# Tuning a minibinder against a Rho N-terminal domain-containing protein

The starting design is an 85-residue helical minibinder that rests its second and third helices against a Rho termination factor N-terminal domain-containing protein from Sphingomonadaceae. All structures and binding outcomes here come from calculation, and none has been measured.

Target sequence: MKIVNLIGPAVIAGAVRYPVEGALTVSDVEAEQLKESGRLDGDPENLPDDEEEDDGLEALKADDLKSLAQDEGITLGTANTKPAMVAAIRAARAA

Starting binder: SNSARREARLKRELLRVGDRIAALIGSKRLKKYFEEDAKNDSVATFAEYVAAQLEFERGKMSKKDFKRLSKEVKALRAEVAALMN

This is the structural model for those sequences.
Amino acid sequence: MKIVNLIGPAVIAGAVRYPVEGALTVSDVEAEQLKESGRLDGDPENLPDDEEEDDGLEALKADDLKSLAQDEGITLGTANTKPAMVAAIRAARAA
Amino acid sequence: SNSARREARLKRELLRVGDRIAALIGSKRLKKYFEEDAKNDSVATFAEYVAAQLEFERGKMSKKDFKRLSKEVKALRAEVAALMN
Repeated sequence: MKIVNLIGPAVIAGAVRYPVEGALTVSDVEAEQLKESGRLDGDPENLPDDEEEDDGLEALKADDLKSLAQDEGITLGTANTKPAMVAAIRAARAA
Repeated sequence: SNSARREARLKRELLRVGDRIAALIGSKRLKKYFEEDAKNDSVATFAEYVAAQLEFERGKMSKKDFKRLSKEVKALRAEVAALMN
């Protein structure tokens, strides 16, 4: 879900919505379509919970990331920095 | 069917009104909005959208132009309402 603001009336989910309604919560697909058509005032924003829907990996220390990868059977290879280890773990989890 | 033909005609008439609104205020973006919504939405939703945009843009036109366009939109919305009943 994304938060969007309209520059004028727009049809969303089969209903006419208005800028006077304020910020609207819409699907990611709806937000992209509205942005591509030029109907938004500014860019879509994440909801606080969507932005906080991280896996917590970036908050972990490098040693903790190594331990987590070992526990999950994930091979880090040459990944020796925090961003590289986070990316490797995310890639393995997405498979 | 007769209902599908009336719907298509009403969409075309609503789109023509939308084109005149866009031309009156000089907005190519609004012209694209009407074309997109005519394709993607039911005649009832599109009629509502045309009315909403006319009201939203009223400050960019004379009272005379707004009243004329409003009369046309009202007549088309009445036809859409009759089709839906």

Binder helix 3 lays T45, E48, Y49, A52, Q53 and F56 across a largely nonpolar target surface running from I7 to P19. From binder helix 2, Y33, E36 and D37 converge on target R39, a loop arginine. Each mutant is built on and compared with the incumbent, the best design so far. Mutations always refer to the binder.

## Y49V+F56M

Y49 covers target P9 and V11 and hydrogen-bonds to R39, while F56 lies over target I7, G8, P9 and P19. What happens when both rings become aliphatic side chains?

Result: The mutant badly underperforms in silico and has no reliable docked position. Lost ring surface is a plausible cause, though the two mutations cannot be separated.

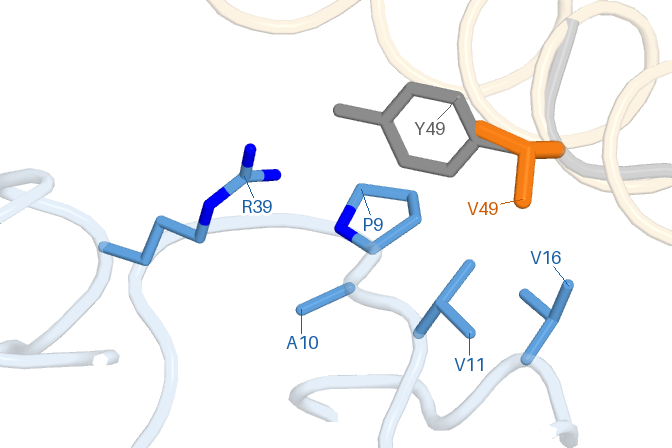
Y49V, overlaid on the earlier pose near target P9, V11 and R39, with the old side chain gray, the new one orange and target residues blue. Dashes in these pictures mark polar contacts in a single prediction; only those that persist from model to model count as bonds in the text.

## Y33F+E36Q+Y49D

Y33 hydrogen-bonds to the target's G38 backbone, and E36 and Y49 make polar contacts with its R39. How does changing all three play out?

Result: The calculation strongly disfavors the mutant and cannot place it confidently. Two hydroxyls, a salt-bridging charge and a ring disappear together, so the cause is unresolved.

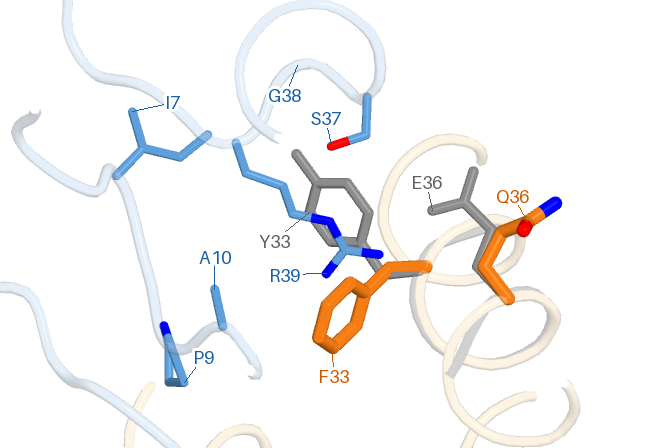
Y33F+E36Q, overlaid on the earlier pose near target S37, G38 and R39.

## E48D+Y49F+F56I

E48 leans on target V16, and Y49 and F56 both touch target P9. What follows from a shorter acid, a ring without its hydroxyl and a branched side chain?

Result: Predicted binding drops sharply, and no dependable pose emerges. These modest changes may together spoil the fit of helix 3.

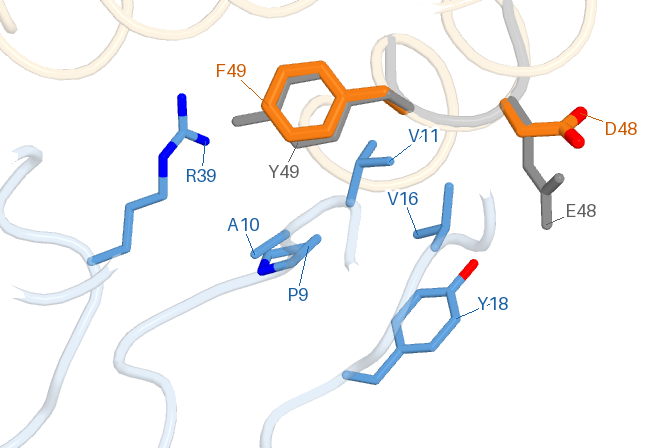
E48D+Y49F, overlaid on the earlier pose near target P9, V11 and V16.

## Y49W+A52L

Y49 sits over target P9 and V11, and the small A52 meets target P9 and Y18. How do larger side chains fare here?

Result: This is expected to be a much weaker binder, with an uncertain pose. Either mutation could crowd the helix where it approaches target P9.

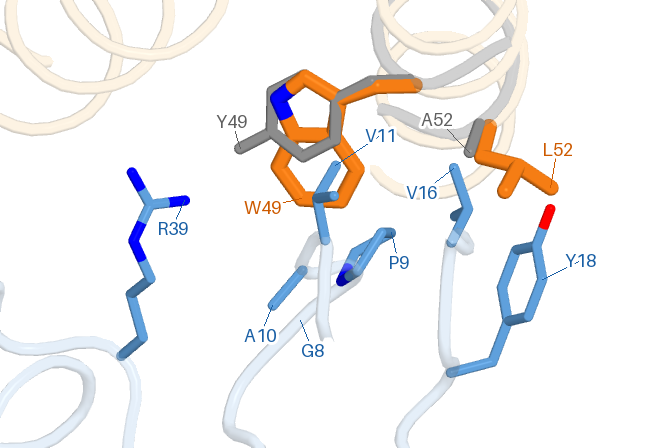
Y49W+A52L, overlaid on the earlier pose near target P9, V11 and Y18.

## Y49D

Y49 touches both the target's nonpolar patch and its positively charged R39. What does an aspartate do by itself?

Result: Y49D is predicted to diminish binding greatly, leaving no trustworthy pose. A short, charged side chain probably cannot replace the ring over target P9 and V11. This mutation alone could explain the outcome of Y33F+E36Q+Y49D.

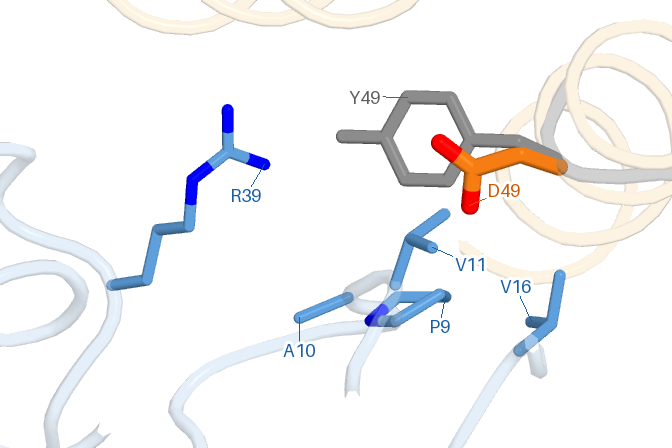
Y49D, overlaid on the earlier pose near target P9, V11 and R39.

## E36M

E36, on helix 2, forms a salt bridge with target R39. What is the effect of an uncharged methionine?

Result: The mutant roughly ties the incumbent in silico and is not kept. M36 finds no lasting contact, and Y49 swaps its hydrogen bond from target R39 to the P9 backbone. Binder R29 bonds to the target's K35 backbone, and Y33 reaches target A10. The salt bridge seems dispensable, or these gains offset it.

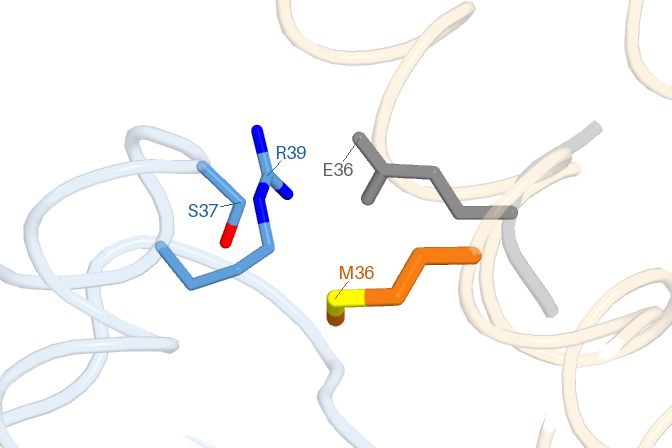
E36M beside target S37 and R39.

## Y33T

Y33 rests against target R39 and bonds to the backbone of target G38. How does a small threonine compare?

Result: Predicted binding is essentially unchanged, so the incumbent stays. T33 only grazes target S37 and R39, while binder R29 settles against S37. The ring at 33 appears inessential.

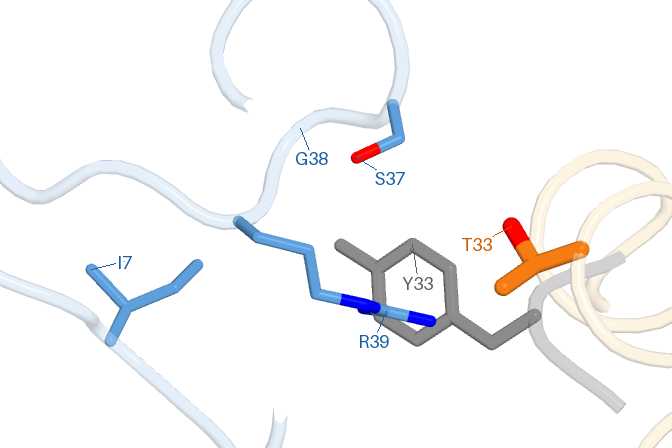
Y33T beside target S37, G38 and R39.

## F56N

F56 covers the target's I7–P9 loop and P19. What if it becomes a polar asparagine?

Result: The calculation disfavors F56N by a wide margin and yields no convincing pose. These target residues offer mostly nonpolar surface, which probably calls for a broad hydrophobic partner.

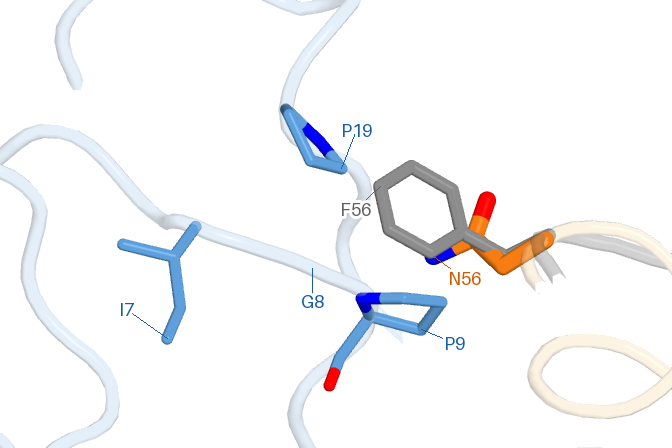
F56N, overlaid on the earlier pose near target I7, G8, P9 and P19.

## S27D+T45I

S27, in a loop, has no steady target contact, while T45 touches target V11 and bonds to its G14 backbone. What do an acid and an isoleucine bring?

Result: The pair outperforms in silico and becomes the incumbent. D27 forms a salt bridge with target R39, and I45 nestles against target V11 and G14. Binder R29 and Y33 pick up target S37 and A10 respectively, and Y49's hydrogen bond moves from target R39 to the P9 backbone. Charge pairing and added nonpolar contact could both contribute.

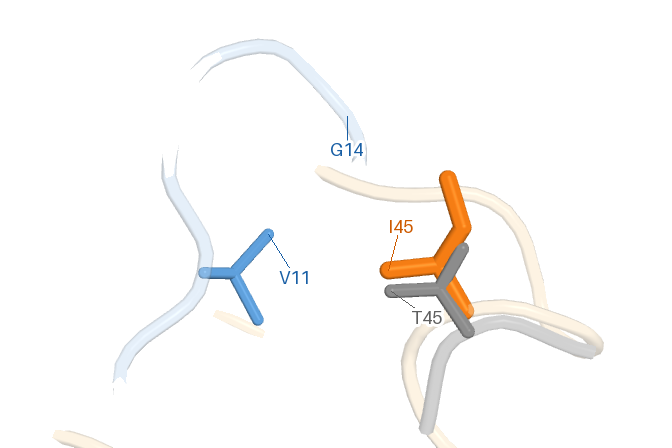
T45I beside target V11 and G14.

## I45Y+A52T

I45 meets target V11 and G14, and A52 faces target P9 and Y18. How do bulkier, hydroxyl-bearing replacements perform?

Result: A much weaker binder is expected, and its placement is unreliable. Space may be tight at either position, but neither mutation is tested alone.

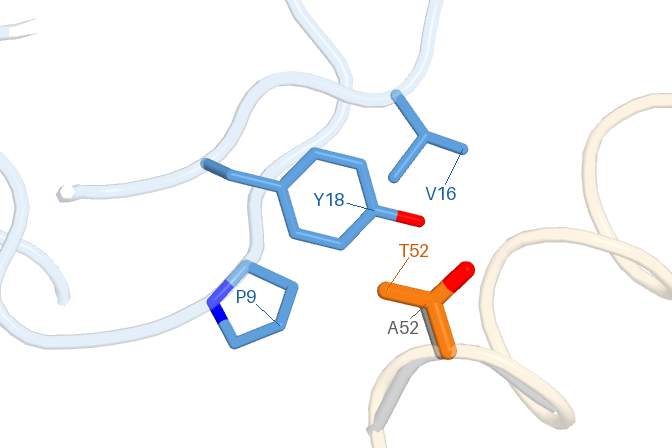
A52T, overlaid on the earlier pose near target P9, V16 and Y18.

## E36Y+D41N+F56W

In the incumbent, E36 has no persistent contact, the loop residue D41 brushes target V11, and F56 covers target I7, G8 and P9. What comes of changing all three?

Result: The combination is predicted to boost binding greatly, and it takes over as incumbent. W56 hydrogen-bonds to the target's I7 backbone and spans G8, P9 and P19. Y36 rests on target Q33, and N41 skims target V11 and G14. Y49 loses touch with target V16, and binder Q53 eases off target P9. Tryptophan's broad ring and NH donor plausibly suit this loop, but the credit belongs to the set.

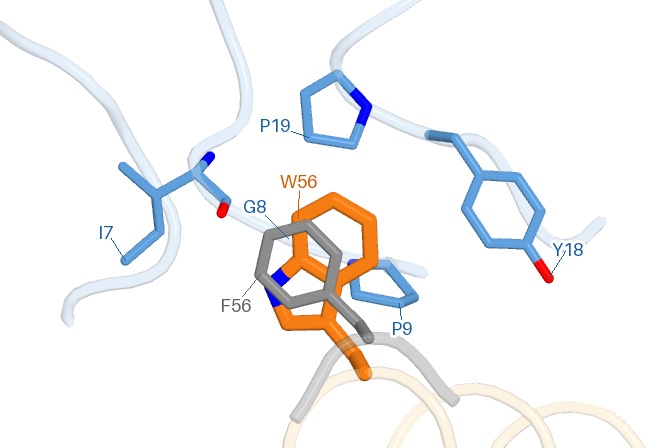
F56W beside target I7, G8, P9 and P19.

## Y49W+Q53Y

Y49 covers target P9, A10 and V11 and bonds to the P9 backbone, whereas Q53 lightly touches target P9 and R39. What does more aromatic surface do?

Result: The mutant underperforms heavily in silico. Yet W49 keeps those contacts and adds target V16, while Y53 lies against target P9 and bonds to R39. The contacts do not explain the decline.

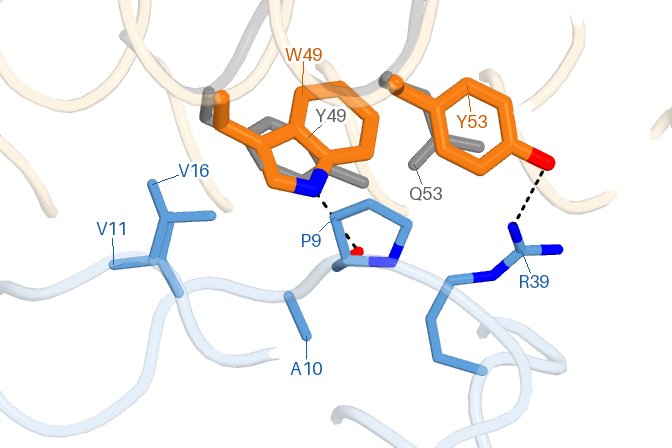
Y49W+Q53Y beside target P9, V11, V16 and R39.

## Y33Q

Y33 now touches target A10, L34, S37 and R39 and bonds to the V11 backbone. How does a flexible amide compare?

Result: The calculation favors Y33Q, making it the incumbent. Binder Q33 hydrogen-bonds to target Q33 and S37 and stays against R39, although Y49 loses its bond to the target's P9 backbone. Glutamine may reach polar partners that the shorter threonine could not, though that mutant had a different background.

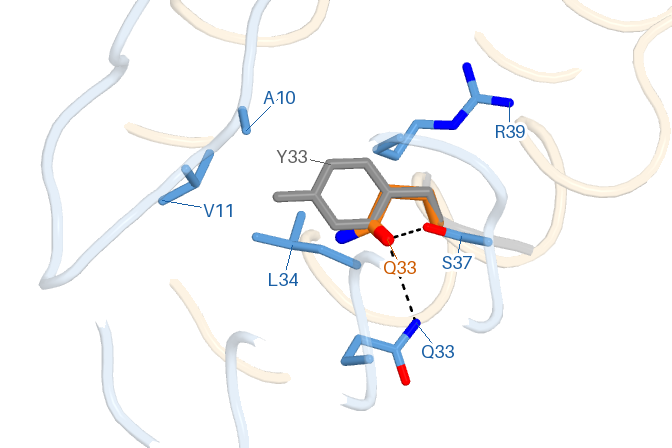
Y33Q beside target Q33, S37 and R39.

## L30F

L30, on helix 2, lies alongside target R39. What happens with a ring in its place?

Result: Binding is predicted to diminish steeply. F30 still touches target R39, but the salt bridge from D27 disappears, suggesting that the ring disturbs this pairing.

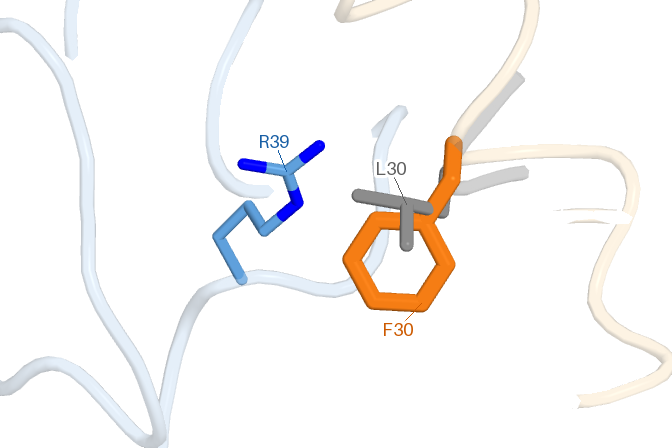
L30F beside target R39.

## D27K

D27 pairs with target R39. What does reversing its charge do?

Result: D27K is expected to be a far weaker binder. K27 makes no stable contact, L30 leaves target R39, and the bond between binder Q33 and target Q33 is lost. Replacing attraction with repulsion probably unsettles this side of the interface.

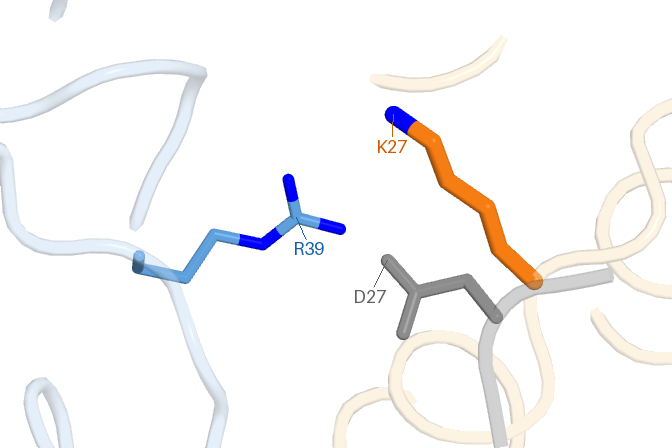
D27K near target R39.

## R29K+N41Y+E48I

R29 rests on target S37, N41 grazes target V11 and G14, and E48 meets target V16. How does the design respond to a lysine and two more hydrophobic residues?

Result: It is strongly disfavored by the calculation, with no well-defined pose. The mutations are spread across the interface, and none can be singled out.

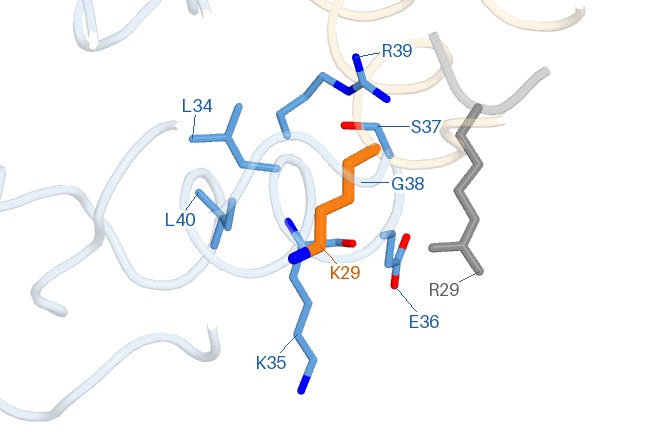
R29K, overlaid on the earlier pose near target K35, S37 and G38.

## Q33D+E48K+W56F

Binder Q33 bonds to target Q33 and S37, E48 touches target V16, and W56 bonds to the target's I7 backbone. What follows from two charge changes and a return to phenylalanine?

Result: In silico, the mutant falls far below the incumbent. D33 keeps the bond to target S37 but not to Q33, K48 still meets target V16, and F56 covers the same patch without a hydrogen bond. Binder R29 shifts to target G38, Y49 regains target V16, and Q53 bonds to the target's P9 backbone. The lost bonds may matter, as may the altered charges.

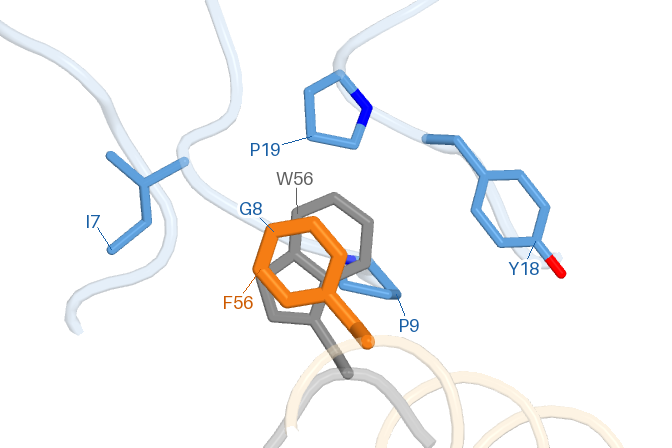
W56F beside target I7, G8, P9 and P19.

## D27A+Q33M+D37T

D27 pairs with target R39, binder Q33 bonds to target Q33 and S37, and D37 touches target V11. How do less polar replacements fare?

Result: Together they are predicted to diminish binding severely. A27 loses contact, M33 lies against target A10, L34, S37 and R39 without hydrogen bonds, and T37 stays on target V11. Binder E57 forms a new salt bridge with target R39, which apparently cannot make up for the lost polar contacts.

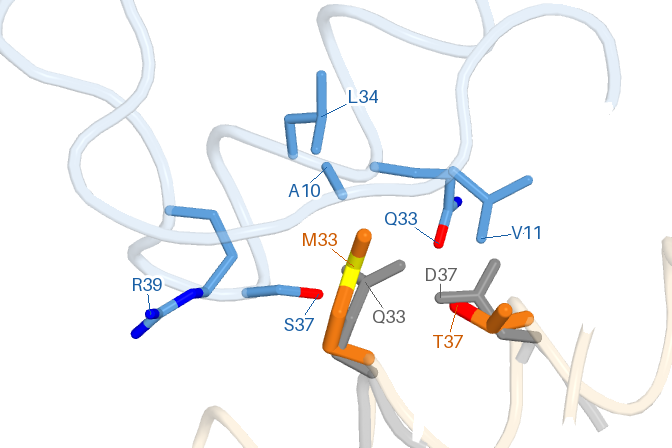
Q33M+D37T beside target V11, Q33, S37 and R39.

## A23K+R29K+W56F

A23, on helix 1, makes no regular contact, R29 leans on target S37, and W56 covers and bonds to the target's I7 loop. What do two lysines and a phenylalanine do?

Result: The mutant underperforms in silico. K23 stays clear of the target and K29 retains target S37, but F56 loses the I7 backbone bond and the P19 contact. That points to W56F, although the lysines are not ruled out.

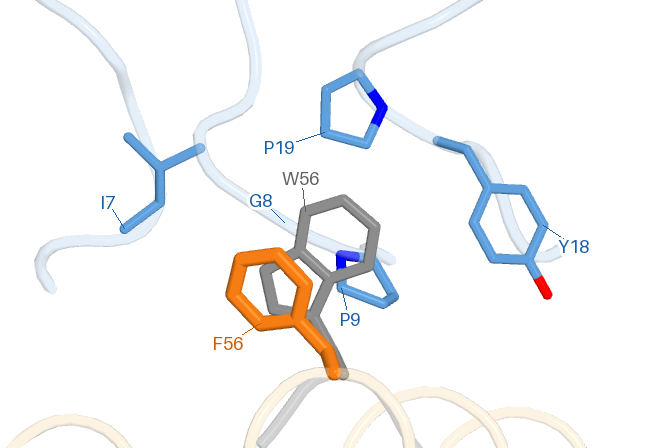
W56F beside target I7, P9 and P19.

## What this target wants from a binder

The best design carries S27D+Y33Q+E36Y+D41N+T45I+F56W. It is expected to be a much stronger binder than the starting design, and its interface is modelled with confidence.

Final binder: SNSARREARLKRELLRVGDRIAALIGDKRLKKQFEYDAKNNSVAIFAEYVAAQLEWERGKMSKKDFKRLSKEVKALRAEVAALMN

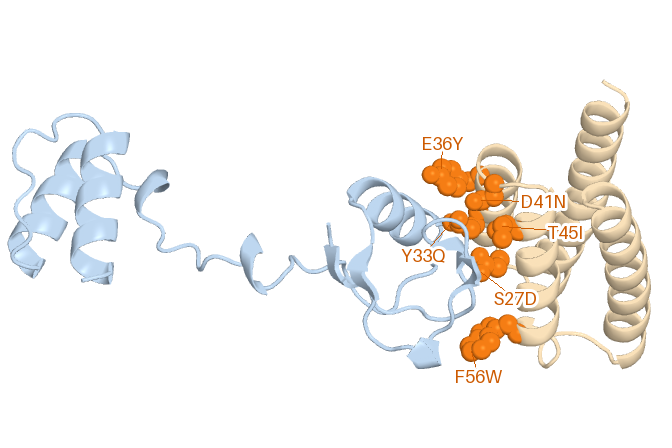
The final complex, with the target pale blue, the binder pale orange and side chains that differ from the start as orange spheres.

On the target's nonpolar surface, the predictions favor aromatic residues at binder positions 49 and 56. Tyrosine at 49 covers target P9, A10 and V11, and every mutant replacing it fares much worse, although only Y49D is tested alone. Tryptophan at 56 covers target I7–P9 and P19 and supplies a backbone hydrogen bond. The best design supports these rings with I45 against target V11, E48 against V16 and a small A52 against P9 and Y18, assignments that rest on combined mutations.

Around target R39, the predictions favor an acid at binder 27, leucine at 30 and a glutamine at 33 that can bond to target Q33 and S37. Position 36 is more forgiving, since the original salt bridge there can go at little predicted cost.

The calculations argue against small polar residues at 49 or 56, lysine at 27 and phenylalanine at 30. Extra bulk at 49, 52 or 53 also calls for caution, because every combination containing it underperforms in silico, even one that adds contacts.